Edits to a minibinder against Ribonuclease VapC

The binder covered a mostly helical surface of Ribonuclease VapC from Alphaproteobacteria. The surface joined helices and a loop near the start of the target chain to a helical stretch in its middle, forming a largely nonpolar patch with charged borders. All structures and outcomes described here were predicted by a structural model and, though plausible, have not been verified by experiment.

Target sequence: MIYLDTSVLIAAHTIEPESDRALTWLAANSHEVLAISPWNLTEFASGLSRKVRTGKLLSEERDRTATAFAAFRHRTLEMLPLHPEHFESAAQMASIADTGLRASDALHLAIAAEAGCTLATFDKVFERAAHRFGVPIAKI

Starting binder sequence: MRELYEYILRKIPEFLSKVFGVSLDALRYLQDILSEIVKNEEDFEYAKRVIIRFVKHRVRRRQ

The two are predicted to dock like this:
């Protein structure tokens, strides 16, 4: 099971420098069980709103993109549960060492670790932190 | 009419991959994502624009 960082989902559903990498990787791994959590939904919506605010996406395009993502995740992605214990584990991970691990990424890491997932991300800081906590990394 | 839009959307990746050398697998995956939201001509025109913009962006990065 491979847990997806939200940046991979945004790159696959919008036009970004990483879009080709995201789509190529998803196509190559379409036989794998791909997973997200409810936290990804919040981050995806926030990421699209930021693109509208900065002029990189029209409001109509954001609406169509959100619809496409909802259809895609319903058909293709496993939804992992989010529990209070994940926030406690994330707080412990976020408090350890100078990893540069953001609170949002710590929550993903706690969920992925509990479920025994491999992590897929474009972010090298997140990648190093995952390795430090024993979470395997999918090569993207 | 939805079947017609789906048929056309599947052909666009094959043509663009051949002409521009863009990954057929990536274009097929993008087309698959977009086909779920195409219900009418307006949605179909949007899906075409997204695929074309993706190819333009890919070709521009090679230069």
């Amino acid at each position: 099971m491979i847990y997806l960082d939200t940046s991979v989902l945004i790159a696959a559903h919008t036009i970004e420098p990483e879009s080709d990498r995201a789509l190529t990787w998803l196509a190559a791994n379409s036989h794998e069980v791909l997973a997200i959590s409810p936290w990804n939904l919040t981050e995806f919506a926030s990421g699209l709103s930021r693109k509208v605010r900065t002029g990189k996406l029209l409001s109509e395009e954001r609406d169509r993109t959100a619809t496409a993502f909802a259809a895609f995740r319903h058909r293709t992605l496993e939804m992992l549960p989010l529990h209070p214990e994940h926030f406690e584990s994330a707080a412990q991970m976020a408090s350890i060492a100078d990893t540069g691990l953001r609170a949002s990424d710590a929550l993903h890491l706690a969920i992925a670790a509990e479920a025994g997932c491999t992590l897929a991300t474009f972010d090298k800081v997140f990648e190093r932190a995952a390795h430090r906590f024993g979470v395997p990394i999918a090569k993207i | 009419m939805r079947e017609l839009y789906e048929y056309i959307l599947r052909k666009i990746p094959e043509f663009l991959s051949k002409v521009f050398g863009v990954s057929l697998d990536a274009l097929r995956y993008l087309q698959d994502i977009l086909s779920e939201i195409v219900k009418n001509e307006e949605d179909f025109e949007y899906a075409k624009r997204v695929i074309i913009r993706f190819v333009k962006h890919r070709v521009r990065r090679r230069q």

The 63-residue binder met the target with its second and third helices. On helix 2, A26, Y29, L30 and I33 covered the patch around target L23 and F72, while D32 and E36 formed salt bridges with target R75. Helix 3 ran from target R64 and E61, past target D20, to the target loop at I15 to P17. Each variant was made from, and compared with, the best design so far, called the template. The starting design was the first template.

Variant 1. S23->A was computed to be negative for binding relative to the template. Binder S23 lay in the loop before helix 2 and only grazed target T24. The alanine variant could not be placed on the target with confidence, a result that so small a contact did not explain. Serine was kept.

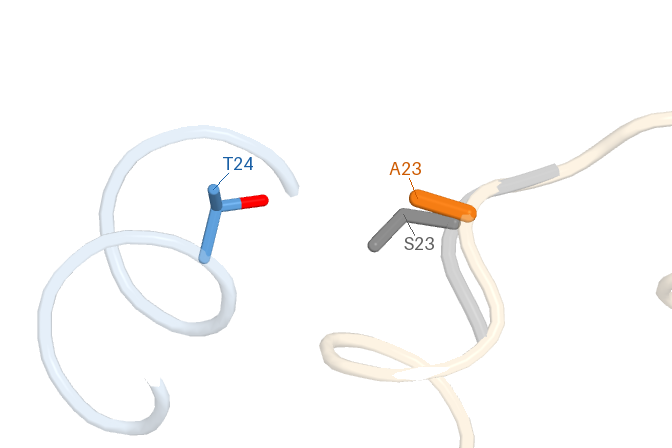
Binder edit S23->A beside target T24, with the old side chain in gray, the new one in orange and the target in blue. In every panel, a dashed line is a polar contact in that particular model; only those that persist from model to model count as bonds in the text.

Variant 2. The variant carrying I37->T, E42->Q and D43->W was predicted to bind the target worse. In the template, I37 on helix 2 rested against target R64, T67 and A68, and E42 and D43 on helix 3 both paired with target R64. The variant had no reliable modelled position. Removing both acidic partners of that arginine may have been costly, but the edits were not separated. None was carried forward.

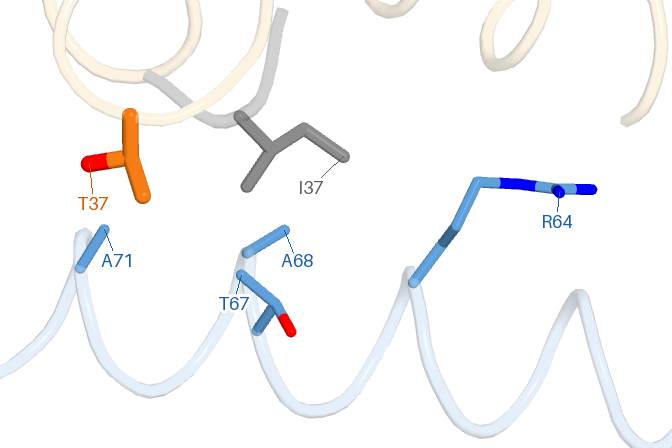
Binder edit I37->T with target R64, T67, A68 and A71.

Variant 3. In the presence of D25->N, E42->K and F54->I, predicted binding appeared diminished. Binder D25 had brushed target A27, E42 had paired with target R64, and F54 on helix 3 had lain across target S19, D20 and L23. The new contacts were uncertain. A lysine near the target arginine and the loss of the aromatic ring were both possible causes. The template stood.

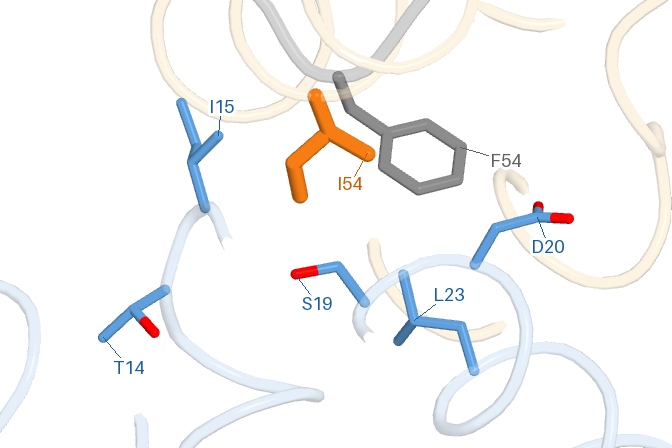
Binder edit F54->I with target T14, I15, S19, D20 and L23.

Variant 4. With F54->R, modelled binding came out weaker than for the template. No dependable arrangement of the complex emerged. Although arginine could in principle pair with target D20, a flexible, charged side chain was probably a poor substitute for a flat, nonpolar ring against target L23. Phenylalanine was retained.

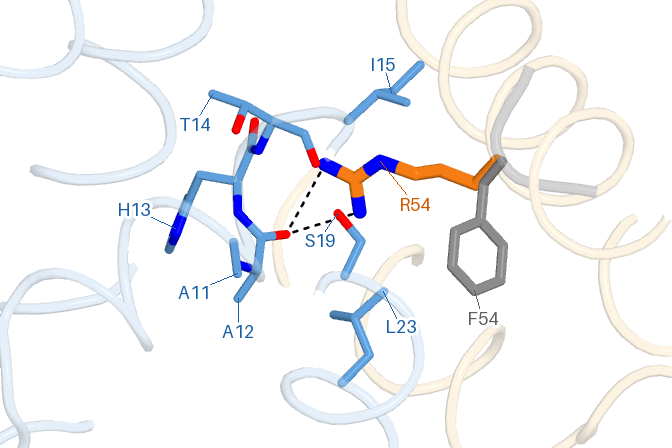
Binder edit F54->R with target residues including H13, I15, S19 and L23.

Variant 5. After H57->R, predicted affinity for the target worsened. Binder H57, late in helix 3, had leaned on target I15, and the arginine variant could not be positioned reliably. The compact ring may have fitted this target loop better than a long, charged chain. The edit was dropped.

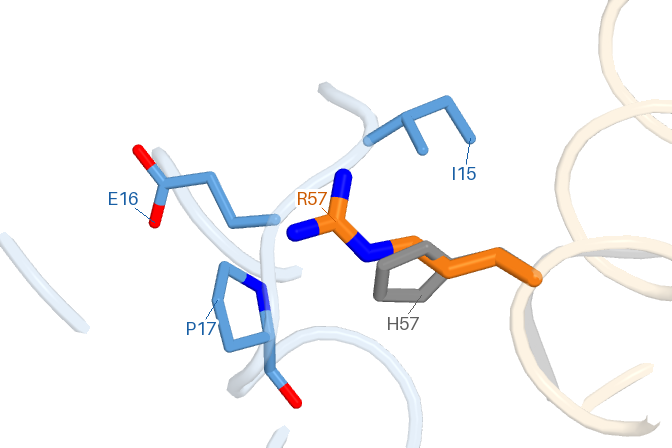
Binder edit H57->R with target I15, E16 and P17.

Variant 6. Swapped into the template, D32->Y greatly boosted predicted binding. On helix 2, the aspartate had offered only a salt bridge to target R75. The tyrosine lay against target F72 and R75 and hydrogen-bonded to target R75 and T76, while its backbone also bonded to that arginine. Elsewhere, binder Y29 gained contact with target L23 and binder I33 with target A12, while binder Y46 lost contact with target E61. Tyrosine probably suited this border because its ring extended the nonpolar interface and its hydroxyl could engage polar neighbours. This variant became the template.

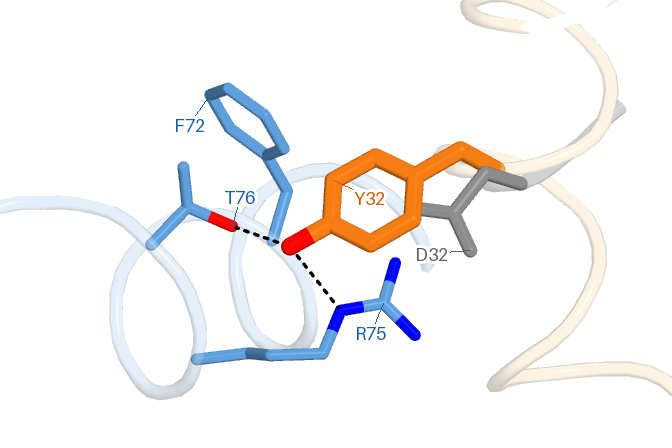
Binder edit D32->Y with target F72, R75 and T76.

Variant 7. Computed against the new template, A26->F was strongly negative for binding. The alanine on helix 2 had sat against target L23, and the phenylalanine reached target D20 as well. However, binder Y29 lost target L23, and binder F54 lost target D20 while gaining target T14. The large ring seemed to crowd its neighbours out of their places in the core of the interface. Alanine was kept.

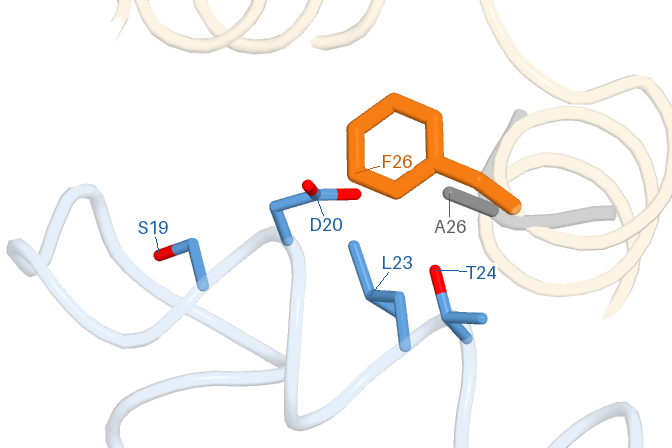
Binder edit A26->F with target S19, D20, L23 and T24.

Variant 8. The R61->Q variant was predicted to bind the target better. Near the end of helix 3, the arginine had rested on target P17, whereas the glutamine formed a hydrogen bond to that proline's backbone. Binder H57 also gained contact with target E16. The shorter, neutral amide appeared well matched to the exposed backbone of this loop. The variant became the template.

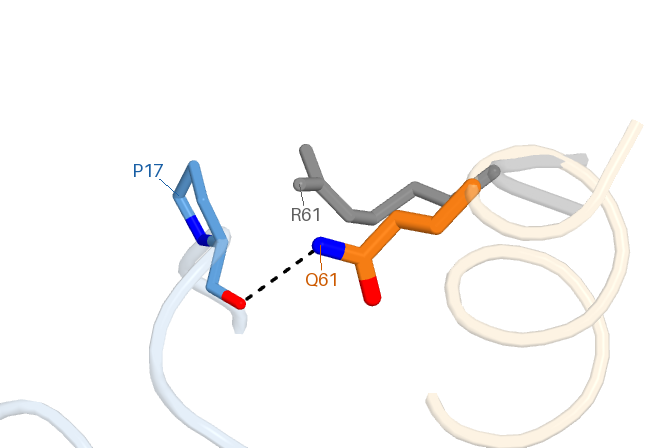
Binder edit R61->Q with target P17.

Variant 9. In the presence of D25->G, modelled binding appeared unaffected. The aspartate, early in helix 2, had only skimmed target A27, and the glycine made similarly faint contact with target L23 and A27. The side chain seemed to contribute little, and the template was unchanged.

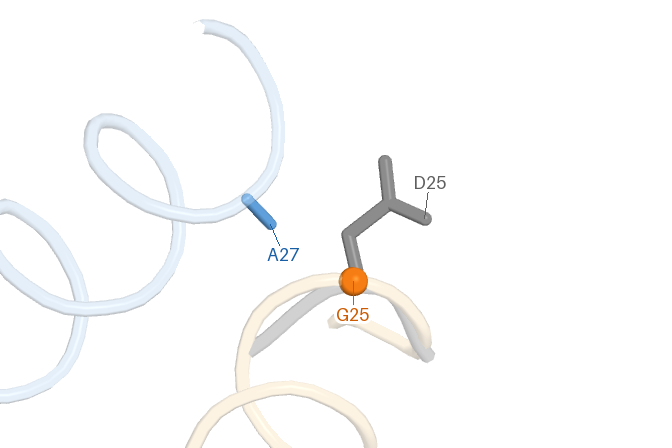
Binder edit D25->G with target A27.

Variant 10. With Y32->F, I33->L and E42->M, predicted binding came out far weaker than for the template. Binder F32 still lay against target F72 and R75 but, lacking a hydroxyl, lost the hydrogen bonds to target R75 and T76. Binder L33 met target A12, H13 and F72 as isoleucine had, and binder M42 gave up the salt bridge to target R64. The missing hydroxyl was a plausible cause, although the altered branching at position 33 or the methionine could have contributed. All three edits were discarded.

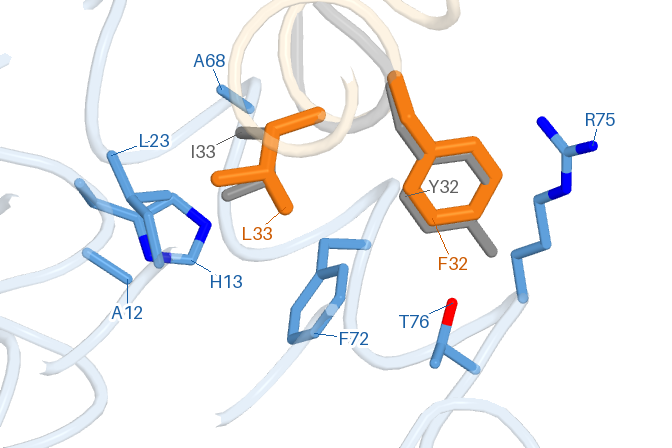
Binder edits Y32->F and I33->L with target residues including A12, H13, F72, R75 and T76.

Variant 11. Following E6->I, E36->P and R58->V, computed affinity improved. Binder position 6, on helix 1, had no lasting contact with the target in either form. On helix 2, P36 kept the contact with target A71 and replaced a salt bridge to target R75 with close packing. On helix 3, V58 stayed against target D20 without the arginine's salt bridge. Those two ion pairs therefore appeared dispensable, perhaps because exposed charges are already well satisfied by water. No single edit could be credited, and all three entered the template.

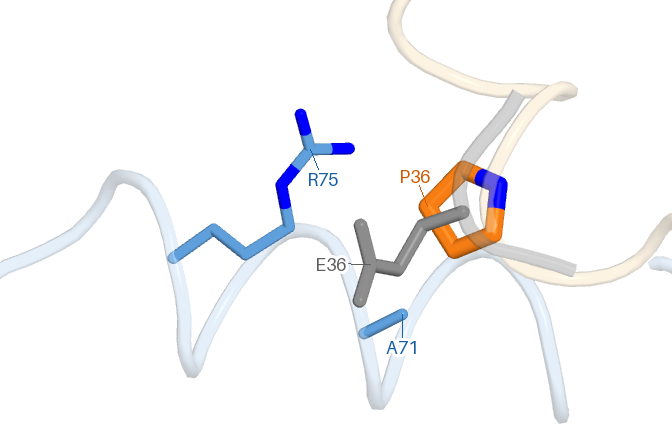
Binder edit E36->P with target A71 and R75.

Variant 12. Introduced into the template, K39->E did not appreciably alter predicted binding. The residue lay in the binder loop between helices 2 and 3, where neither side chain engaged the target consistently. This probably explained why charge reversal was tolerated. The edit was not adopted.

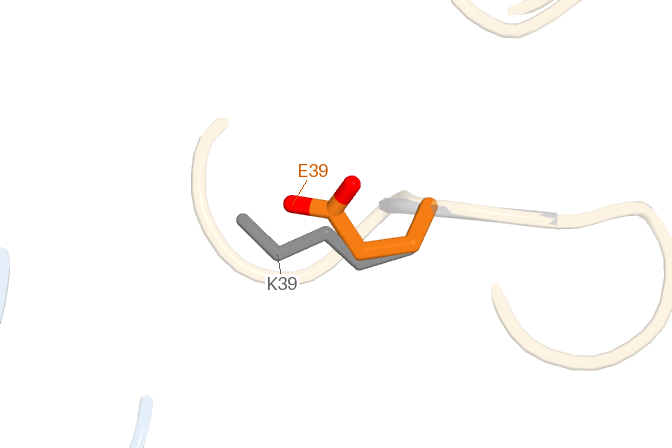
Binder edit K39->E, with no target residue near enough to be drawn.

Variant 13. Together, S23->N, D25->G and K48->A were computed to be flat for binding. Before and after the edits, binder position 23 only grazed target D20 and T24, position 25 brushed target A27, and position 48 on helix 3 had no stable partner on the target. The template was retained.

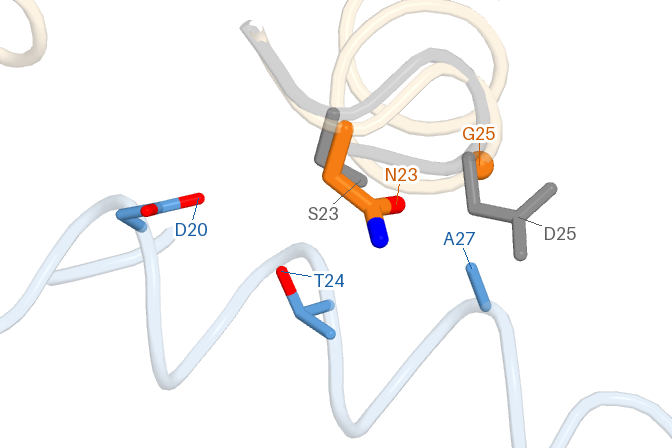
Binder edits S23->N and D25->G with target D20, T24 and A27.

Variant 14. The variant with K18->E, S23->N and E42->D was expected to bind about as well as the template. Binder position 18 on helix 1 remained outside the interface, and N23 stayed at its fringe. Binder D42 lost the salt bridge to target R64 but also the close approach to the like-charged target E60, so the two effects may have cancelled. None of the edits was kept.

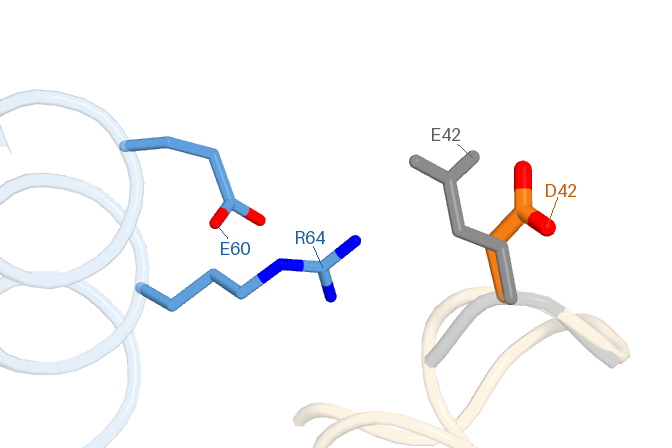
Binder edit E42->D with target E60 and R64.

Variant 15. In the presence of Y29->L, I33->V and I37->T, predicted binding appeared essentially unchanged. Along helix 2, L29 held target L23 and L26 but lost target A27 and F72, V33 held target H13 and F72 but lost target A12, and T37 preserved the contacts with target T67 and A68. Meanwhile, binder D25 settled against target A27 and binder Q61 against target P17, possibly offsetting the losses. This face tolerated the smaller side chains as a set, but the template stayed as it was.

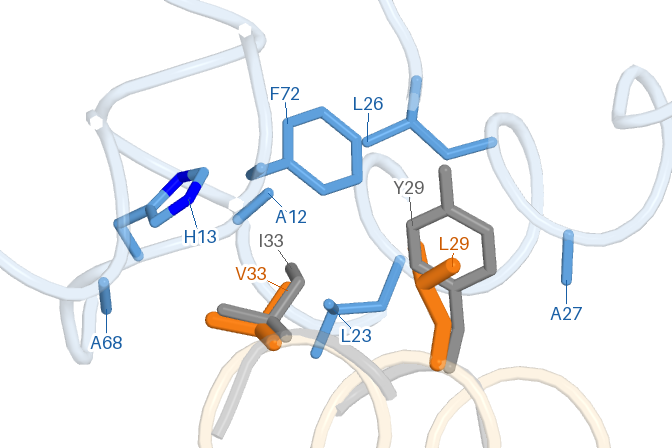
Binder edits Y29->L and I33->V with target A12, H13, L23, L26, A27, A68 and F72.

Variant 16. With E42->D alone, computed binding came out about equal to the template's. As in variant 14, the shorter acid scarcely reached target R64 and no longer sat close to target E60. This suggested that the accompanying edits there had not masked an effect. Glutamate was retained.

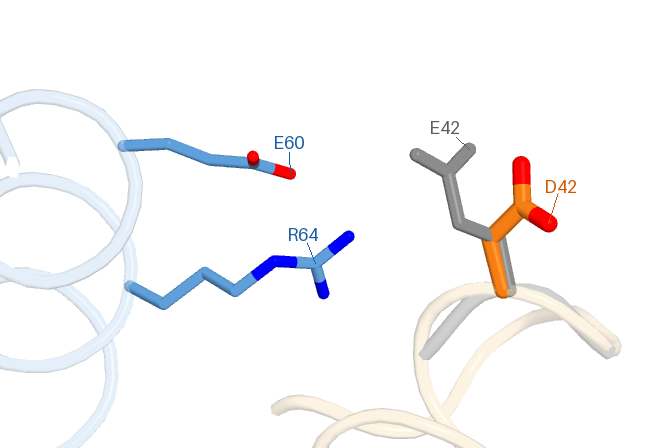
The single binder edit E42->D beside target E60 and R64.

Variant 17. When D25->G was made in the current template, predicted affinity was maintained. Both residues had only marginal contact with target A27, in agreement with variants 9 and 13. The edit was not carried forward.

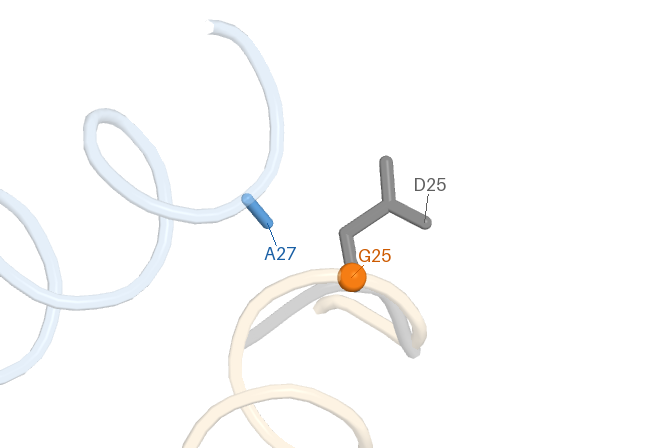
Binder edit D25->G next to target A27.

Variant 18. Placed in the template, Q31->L left modelled binding about the same. Although it adjoined Y32 on helix 2, position 31 made no persistent target contact with either side chain. Successive helical residues point in different directions, so the added nonpolar surface probably had nothing on the target to cover. The template was unchanged.

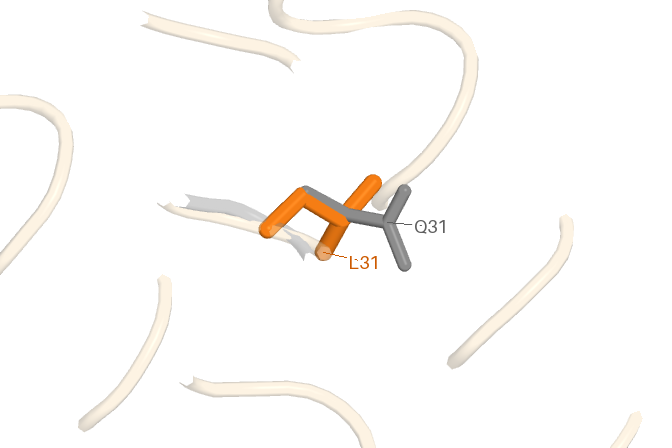
Binder edit Q31->L, with no target residue close enough to appear.

Variant 19. Computed against the template, E42->L was flat for binding. The leucine only brushed target R64, removing both the salt bridge and the like-charge pairing with target E60. Binder position 42 thus did not seem to need a charge in this template. By inference, the large loss in variant 10 more likely arose at position 32 or 33. The edit was not adopted.

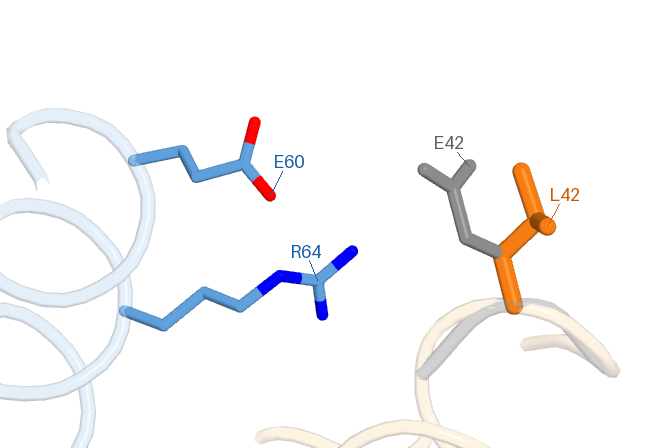
Binder edit E42->L with target E60 and R64.

The best design overall was variant 11, which carried E6->I, D32->Y, E36->P, R58->V and R61->Q. It was predicted to bind far better than the starting design, and its interface was modelled with confidence.

Final binder sequence: MRELYIYILRKIPEFLSKVFGVSLDALRYLQYILSPIVKNEEDFEYAKRVIIRFVKHVVRQRQ

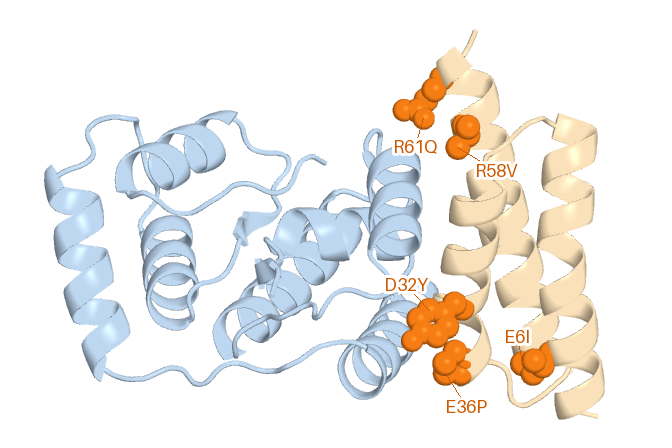
The whole final complex, with the target in pale blue, the binder in pale orange and the side chains that differ from the start as orange spheres.

Taken together, the predictions favored a binder that covered the patch around target L23 and F72 with closely fitting, largely nonpolar side chains, supplied here by A26, Y29, L30, I33 and F54. They favored a small residue at binder position 26 and the phenylalanine ring at 54, while positions 29, 33 and 37 tolerated a joint reduction in size. The gains traceable to single edits came at the borders, from side chains able to form hydrogen bonds. These were tyrosine at binder position 32, against target F72, R75 and T76, and glutamine at 61, against the backbone of target P17. Beside target I15, histidine was preferred to arginine at binder position 57.

Several salt bridges appeared replaceable. Compact, uncharged residues at binder positions 36 and 58 were favored as part of a combined change, and position 42 accepted aspartate or leucine. Binder D43 and R53 still paired with target R64 and E61, respectively, alongside binder Y46, but their individual worth was not tested. Edits at the peripheral binder positions 18, 25, 31, 39 and 48 brought no predicted gain. The predictions argued against a bulky ring at binder position 26, arginine at 54 or 57, alanine at 23, and the combination that removed the hydroxyl of Y32 while changing I33 and E42.